The surface this nanobody covered was a helix studded with leucines and glutamates, together with the strands beside it, on a nucleotidyltransferase domain-containing protein from Synechococcus. Every structure and binding effect I describe was computed, not measured.

The target was: MSQDIAYKKSNKITPWAVTEAKIAQVLERLLLDGSSAKIIIFGSAVRGELQFANDLDLMVIEKNISNRYQEIIRLRKLLSDVLIPIDLVVTTEESFSERSLIPGTIEYQAALQGRVLYEAS

The starting nanobody, our first baseline, was: QVQLVESGGGLVQAGGSLRLSCGASGTTGRFYSMGWYRQASGKQRELVASILAEVFIDYADSVKGRFTISRDNAKNTVYLQMNSLKPEDTAVYYCKARLILRGRSLEYWGQGTQVTVSS

Folding the sequences together gives this model.
Amino acid sequence: MSQDIAYKKSNKITPWAVTEAKIAQVLERLLLDGSSAKIIIFGSAVRGELQFANDLDLMVIEKNISNRYQEIIRLRKLLSDVLIPIDLVVTTEESFSERSLIPGTIEYQAALQGRVLYEAS
Amino acid sequence: QVQLVESGGGLVQAGGSLRLSCGASGTTGRFYSMGWYRQASGKQRELVASILAEVFIDYADSVKGRFTISRDNAKNTVYLQMNSLKPEDTAVYYCKARLILRGRSLEYWGQGTQVTVSS
Repeated sequence: MSQDIAYKKSNKITPWAVTEAKIAQVLERLLLDGSSAKIIIFGSAVRGELQFANDLDLMVIEKNISNRYQEIIRLRKLLSDVLIPIDLVVTTEESFSERSLIPGTIEYQAALQGRVLYEAS
Repeated sequence: QVQLVESGGGLVQAGGSLRLSCGASGTTGRFYSMGWYRQASGKQRELVASILAEVFIDYADSVKGRFTISRDNAKNTVYLQMNSLKPEDTAVYYCKARLILRGRSLEYWGQGTQVTVSS
């Protein structure tokens, strides 16, 4: 069903296609890692049909981050062998709560149109 | 121990409906992936429907528009509403679920429930 729809609408199947199976792999790896307090998917993968997405817009929200640059590198390595182009945003709960109220920020976009894949209780 | 238990199978006439349920016991954890598979006599087990994080739902082509997957997080339960049933839907239906437990991703299967659709 979903693969058939993606094939028909894209006319091409590529190794980098955004698929539910790959998103499941991404989610699994982040959950095994254990540092995510909340994970939001947004952008084209959730606004429209998945087969039209060129990449995965992914926001990982953590309770604390000591070095944001190092954390981005760490998470990119964690996800590197899943063949999916990921636009990764990493932030803290505090920064997200503040910036998600400011129009024009990526946090505002994620809060407005995003779907929560995971939230720690 | 984590166990998945299916219910709701049975005998039904073509054009009828059934609602399958799959309840989980032995864990307070939340499954991040749940789904239904079926295996007809002499055939390989095939995906019927799946739900990932309540966000992405996938259906086999053969059931699209007739079957609906849903879940109730409060009861840790997944459902399959099967409408407009056909004899070709006759199979053992299995529930599958995945969760993180003790730092590992674990996959569980139920024991199956028989669905028989008579013409």

Numbering ran sequentially along each chain, without an antibody scheme. Every change was made in the binder, on the best design so far.

The first candidate had tryptophan in place of both Phe56 and Tyr59, in CDR2. As I read the prediction, this was a loss for binding. Trp56 kept the phenylalanine's contacts with target Glu20, Ile23, Ile41 and Leu50, and position 59 had no steady partner either way. Binder Val55, however, came off target Leu117.

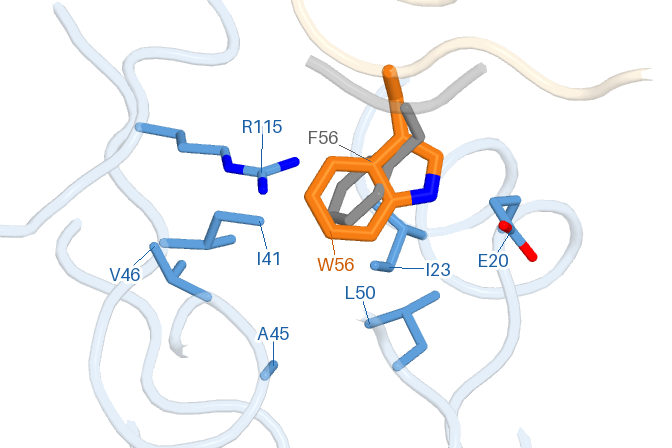
Tryptophan (orange) in place of Phe56 (gray), with target residues including Ile23, Ile41 and Leu50 in blue. Throughout, dashed lines are the polar contacts of just the one model drawn; the discussion ignores those that don't recur across predictions.

Next came aspartate in place of Ser50, with tryptophan in place of Phe56. Checked computationally, it looked like a major downgrade. Position 50 lost its glancing contact with target Glu20, while Trp56 added target Leu117. Aspartate may have repelled that glutamate, but it was never tried alone.

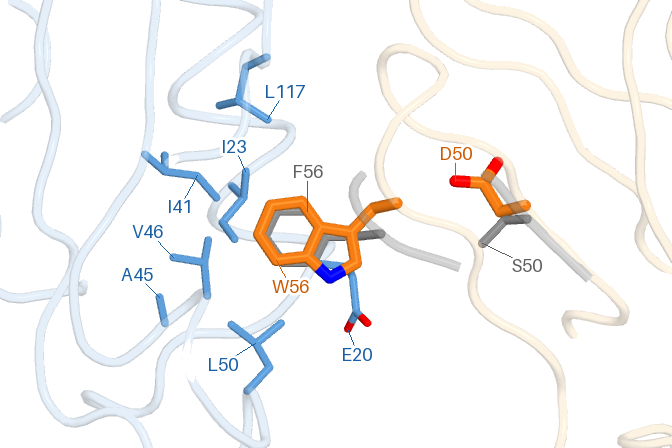
Aspartate in place of Ser50 and tryptophan in place of Phe56, with target Glu20, Ile23 and Leu117.

With leucine in place of Tyr59, the binder was predicted to be neither tighter nor weaker. Neither side chain steadily touched the target, and the baseline stayed.

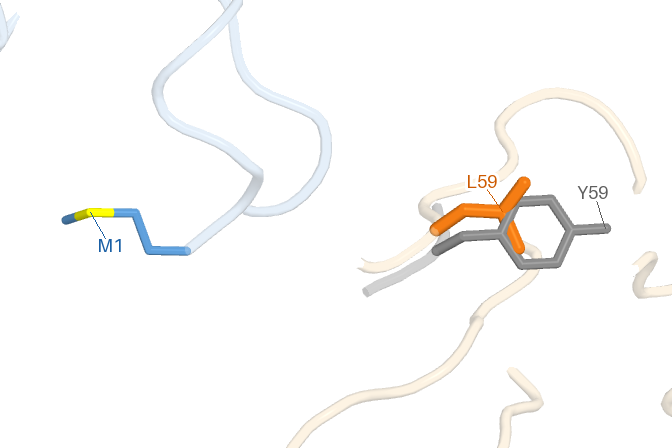
Leucine in place of Tyr59, with target Met1.

For phenylalanine in place of Ile100, in CDR3, the modelled interface was far worse than the baseline's. Isoleucine had rested against target Leu31 and Leu32. The variant could not be placed reliably, so crowding by the ring was only my guess.

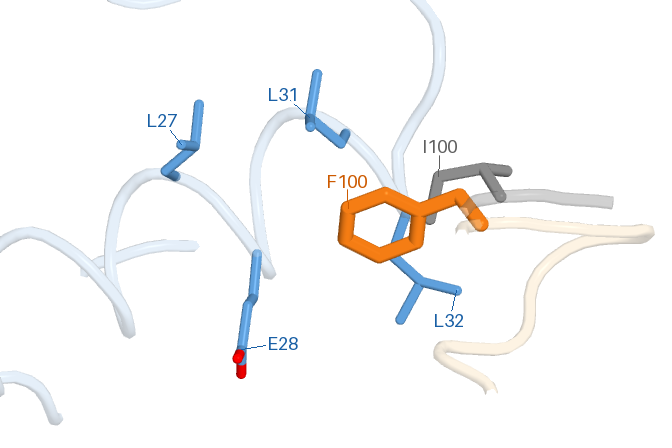
Phenylalanine in place of Ile100, with target Leu31 and Leu32.

Bearing proline in place of Tyr32 and tyrosine in place of Phe56, the binder was expected to bind less strongly. In CDR1, proline still met target Leu27 and Leu31 but gave up the packing and hydrogen bond with target Glu28. That may have outweighed Tyr56's new hydrogen bond to the backbone of target Ala45.

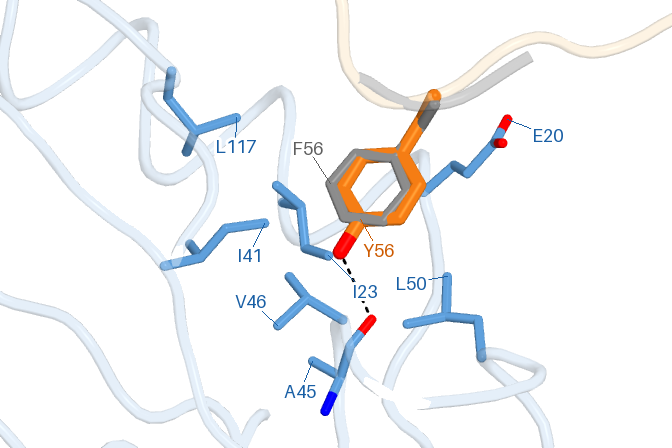
Tyrosine in place of Phe56, with target Ile23, Ile41 and Ala45.

I read phenylalanine in place of Leu52 as a large predicted loss. Leucine had lain along the target helix at Ile23, Ala24 and Leu27. A rigid ring perhaps fitted poorly there, though no dependable arrangement emerged to show it.

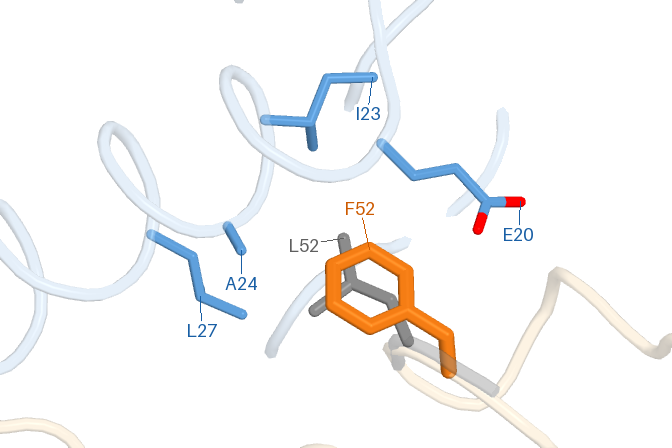
Phenylalanine in place of Leu52, with target Ile23, Ala24 and Leu27.

Valine in place of Ile100 looked, by computation, like an upgrade. One carbon smaller and still hydrophobic, valine met the same target leucines, 31 and 32, so the contacts did not explain the gain. Val100 entered the baseline.

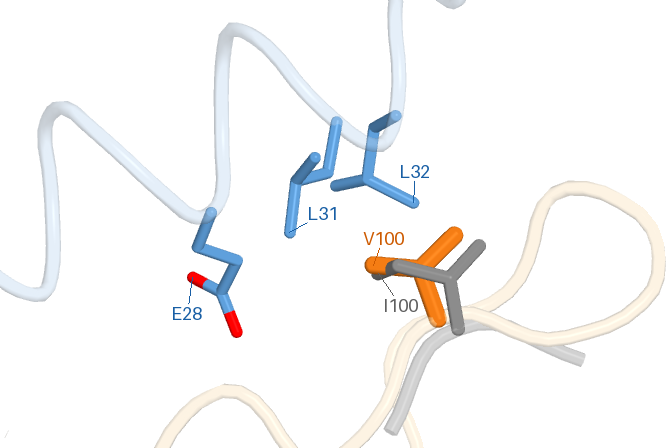
Valine in place of Ile100, with target Glu28, Leu31 and Leu32.

Once glycine stood in place of Ser105, in CDR3, predicted binding became weaker. Serine had leaned on target Glu28 and Leu32 and hydrogen-bonded to the glutamate. Glycine merely grazed both, suggesting that the small polar side chain had been useful.

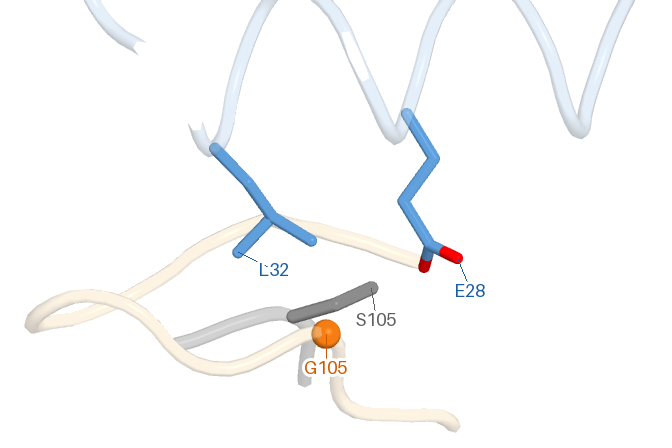
Glycine in place of Ser105, with target Glu28 and Leu32.

With arginine in place of Phe56, the computed interface fell far below the baseline's. Arginine formed a salt bridge with target Glu20 and hydrogen bonds to the target backbone at Ala45 and Gly48. But it left target Ile23 and Ile41, and binder Glu54 lost its backbone hydrogen bond to target Arg115. The new polar contacts were apparently a poor trade for hydrophobic packing.

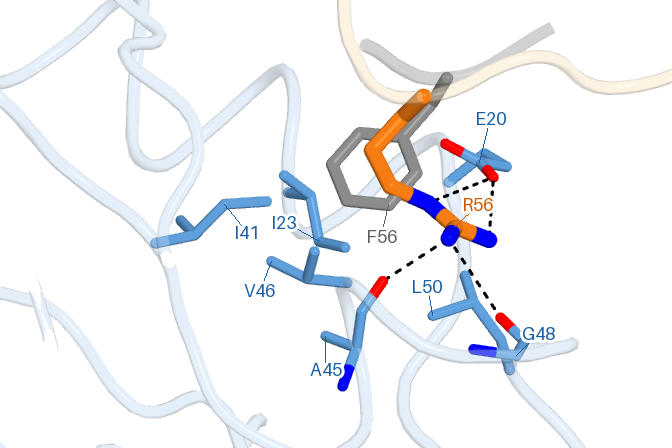
Arginine in place of Phe56, with target Glu20, Ile23, Ile41 and Gly48.

Carrying asparagine in place of both Leu52 and Glu54, the binder was predicted to bind more strongly. Position 52 gave up target Ile23 and Ala24 and only brushed Glu20, while position 54 moved its hydrogen bond from target Arg115 to the backbone of Leu117.

The whole nanobody shifted. Its Arg30 now lay against target Leu31 and Tyr118, and its Ala53 exchanged target Leu117 for Ile23. Binder Asp58 escaped the like charge of target Glu20, although binder Arg98 lost its salt bridge to target Glu28. The gain may have come from this reseating as a whole. Both asparagines joined Val100 in the baseline.

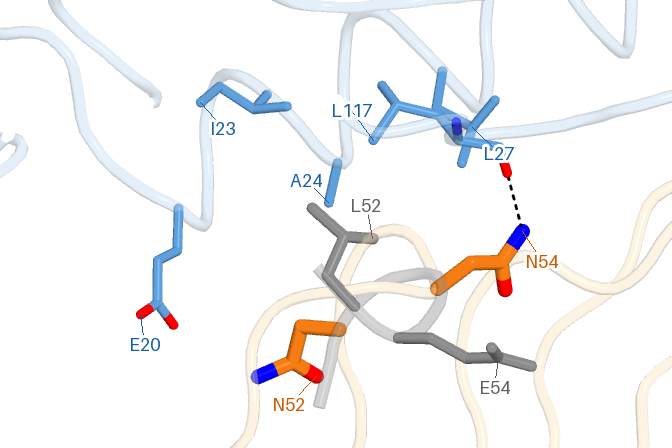
Asparagine in place of Leu52 and Glu54, with target Glu20, Ile23 and Leu117.

Asparagine in place of Phe56, with tyrosine in place of Ser105, was to my eye a heavy predicted loss. No trustworthy placement emerged. The ring against target Ile23 and Ile41 and the serine bonded to target Glu28 had gone together, so I could not divide the blame.

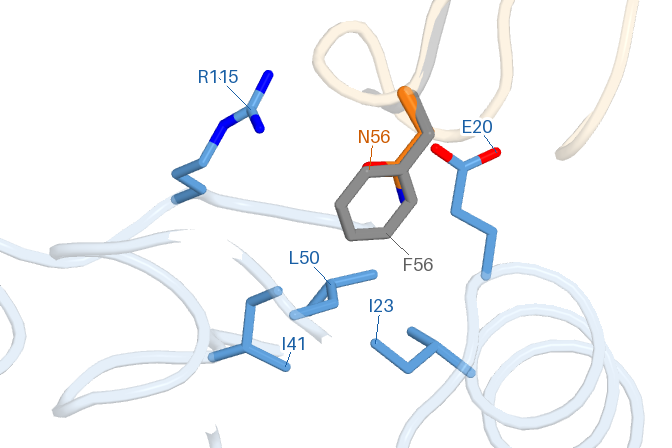
Asparagine in place of Phe56, overlaid on the earlier pose, with target Ile23, Ile41 and Leu50.

Isoleucine back in place of Val100 came out of the calculation as a steep downgrade. Both touched target Leu31 and Leu32, again leaving the difference unexplained, but the preference for valine had now appeared in two backgrounds.

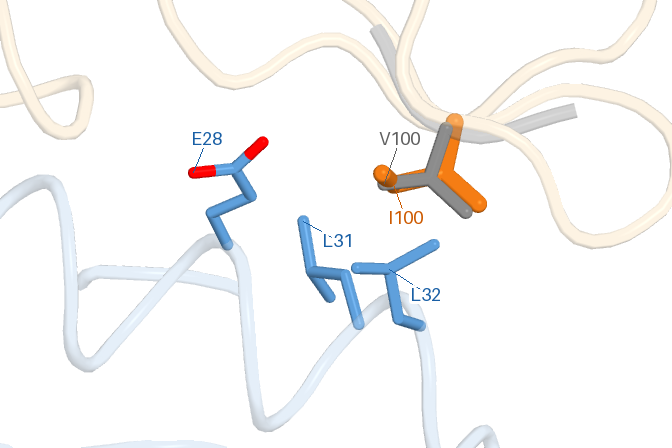
Isoleucine in place of Val100, with target Leu31 and Leu32.

Once it had lysine in place of Arg30 and glutamate in place of Asn54, the binder became much weaker in the prediction. Arginine had contacted target Leu31 and Tyr118, and asparagine the backbone of target Leu117. This candidate's position was too uncertain to say what replaced those contacts.

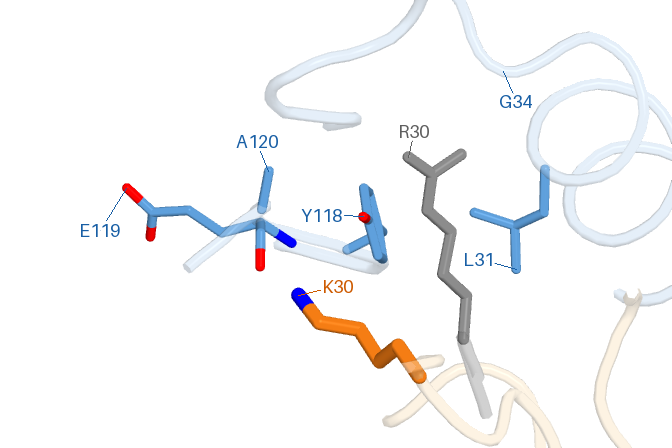
Lysine in place of Arg30, overlaid on the earlier pose, with target Leu31 and Tyr118.

For glutamine in place of Ala53, the expected interface was far poorer than the baseline's. Alanine's methyl group had nestled against target Ile23 and Ala24. There may have been no room for a longer, polar side chain, though the variant gave no reliable structure to check.

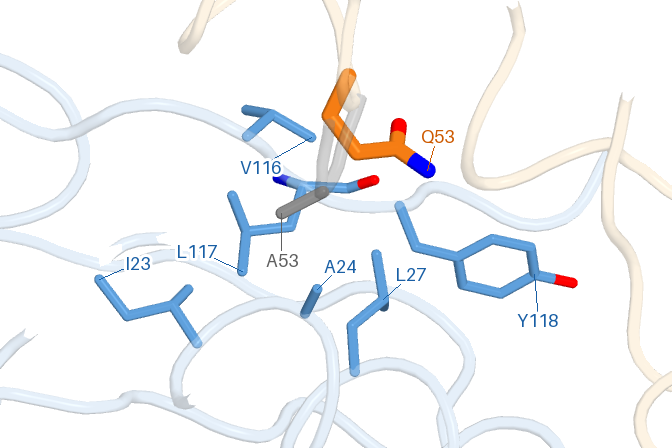
Glutamine in place of Ala53, overlaid on the earlier pose, with target Ile23 and Ala24.

Bearing only glutamate in place of Asn54, the binder was computed to bind far less strongly. Asparagine had bonded to the backbone of target Leu117, whereas this candidate found no convincing seat. The single change showed that Asn54 mattered alongside Asn52, possibly because its amide can donate a hydrogen bond and a carboxylate cannot.

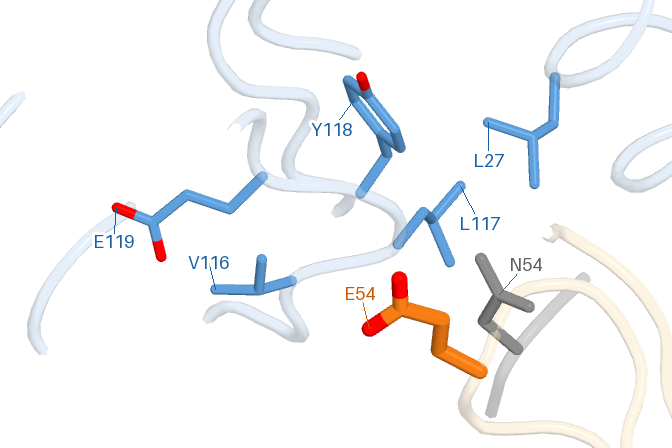
Glutamate in place of Asn54, with target Val116, Leu117 and Glu119.

As I saw it, tyrosine in place of Arg30, with threonine in place of Phe56, was a severe loss in modelled binding. The pair removed the arginine beside target Tyr118 and the ring in the patch around target Ile41. With the complex uncertain, either could have been responsible.

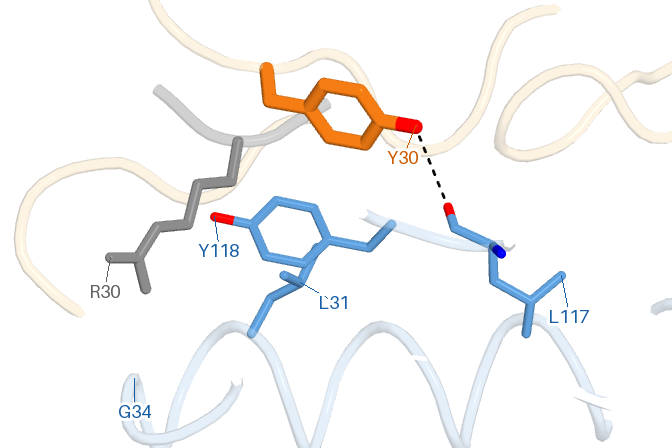
Tyrosine in place of Arg30, with target Leu31 and Tyr118.

Alanine in place of Val100, checked by computation, looked like a sharp downgrade. It still reached target Leu31 and Leu32, and binder Asn54 even gained packing against target Leu117, so the contacts offered no clear reason. Perhaps a lone methyl buried too little surface.

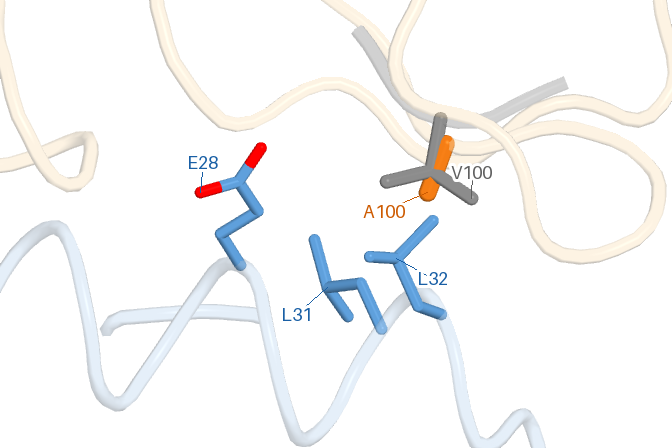
Alanine in place of Val100, with target Leu31 and Leu32.

With threonine in place of Arg30 and glycine in place of Ala53, predicted binding became far weaker. Position 30 left target Leu31 and only skimmed Tyr118 and Ser121, while position 53 lost its hold on target Ile23 and Ala24. Binder Phe56 picked up target Leu117, but the hydrogen bonds from binder Asn54 and Val55 to that strand disappeared, suggesting a wider loosening.

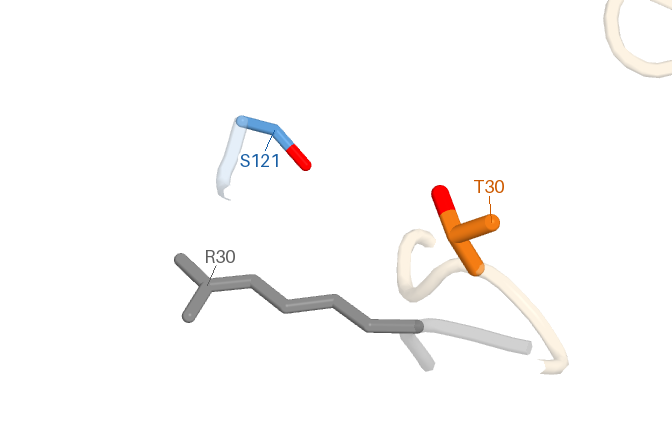
Threonine in place of Arg30, with the old binder overlaid on the new pose, and target Ser121.

The best design overall therefore carried Asn52, Asn54 and Val100. It was predicted to bind better than the start, with moderate confidence in its interface.

Its sequence was: QVQLVESGGGLVQAGGSLRLSCGASGTTGRFYSMGWYRQASGKQRELVASINANVFIDYADSVKGRFTISRDNAKNTVYLQMNSLKPEDTAVYYCKARLVLRGRSLEYWGQGTQVTVSS

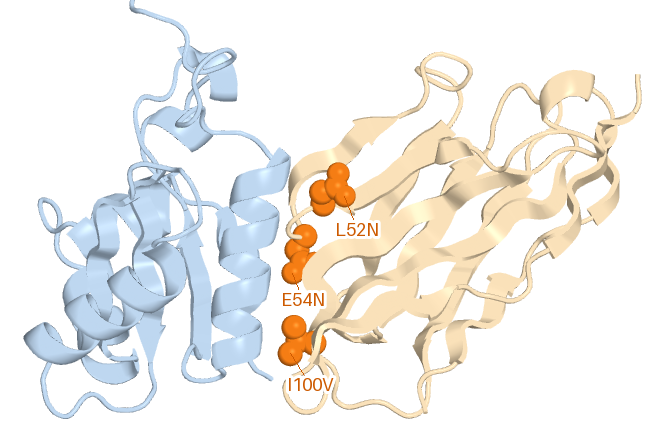
The final complex, with the target pale blue, the binder pale orange and the changed side chains as orange spheres.

So what did this target want? The predictions favored phenylalanine at binder position 56, against target Ile23, Ile41 and Leu50, and a medium-sized hydrophobic residue at binder position 100, where valine beat alanine, isoleucine and phenylalanine. They favored keeping hydrogen-bond partners for target Glu28, supplied by binder Tyr32 and Ser105. In the shifted arrangement that came with Asn52, they favored the binder's small Ala53 against the helix, its neutral Asn54 and hydrophobic Val55 along the strand, and its long Arg30 beside target Tyr118. Arg30 and Tyr32 were only ever changed with a partner, and Val55 never, so those preferences were less certain.

The things to avoid were extra bulk at binder positions 53 and 100, glutamate at 54 alongside Asn52, trimming away small side chains that made contact, and trading the ring at 56 for charge, even when that bought a salt bridge.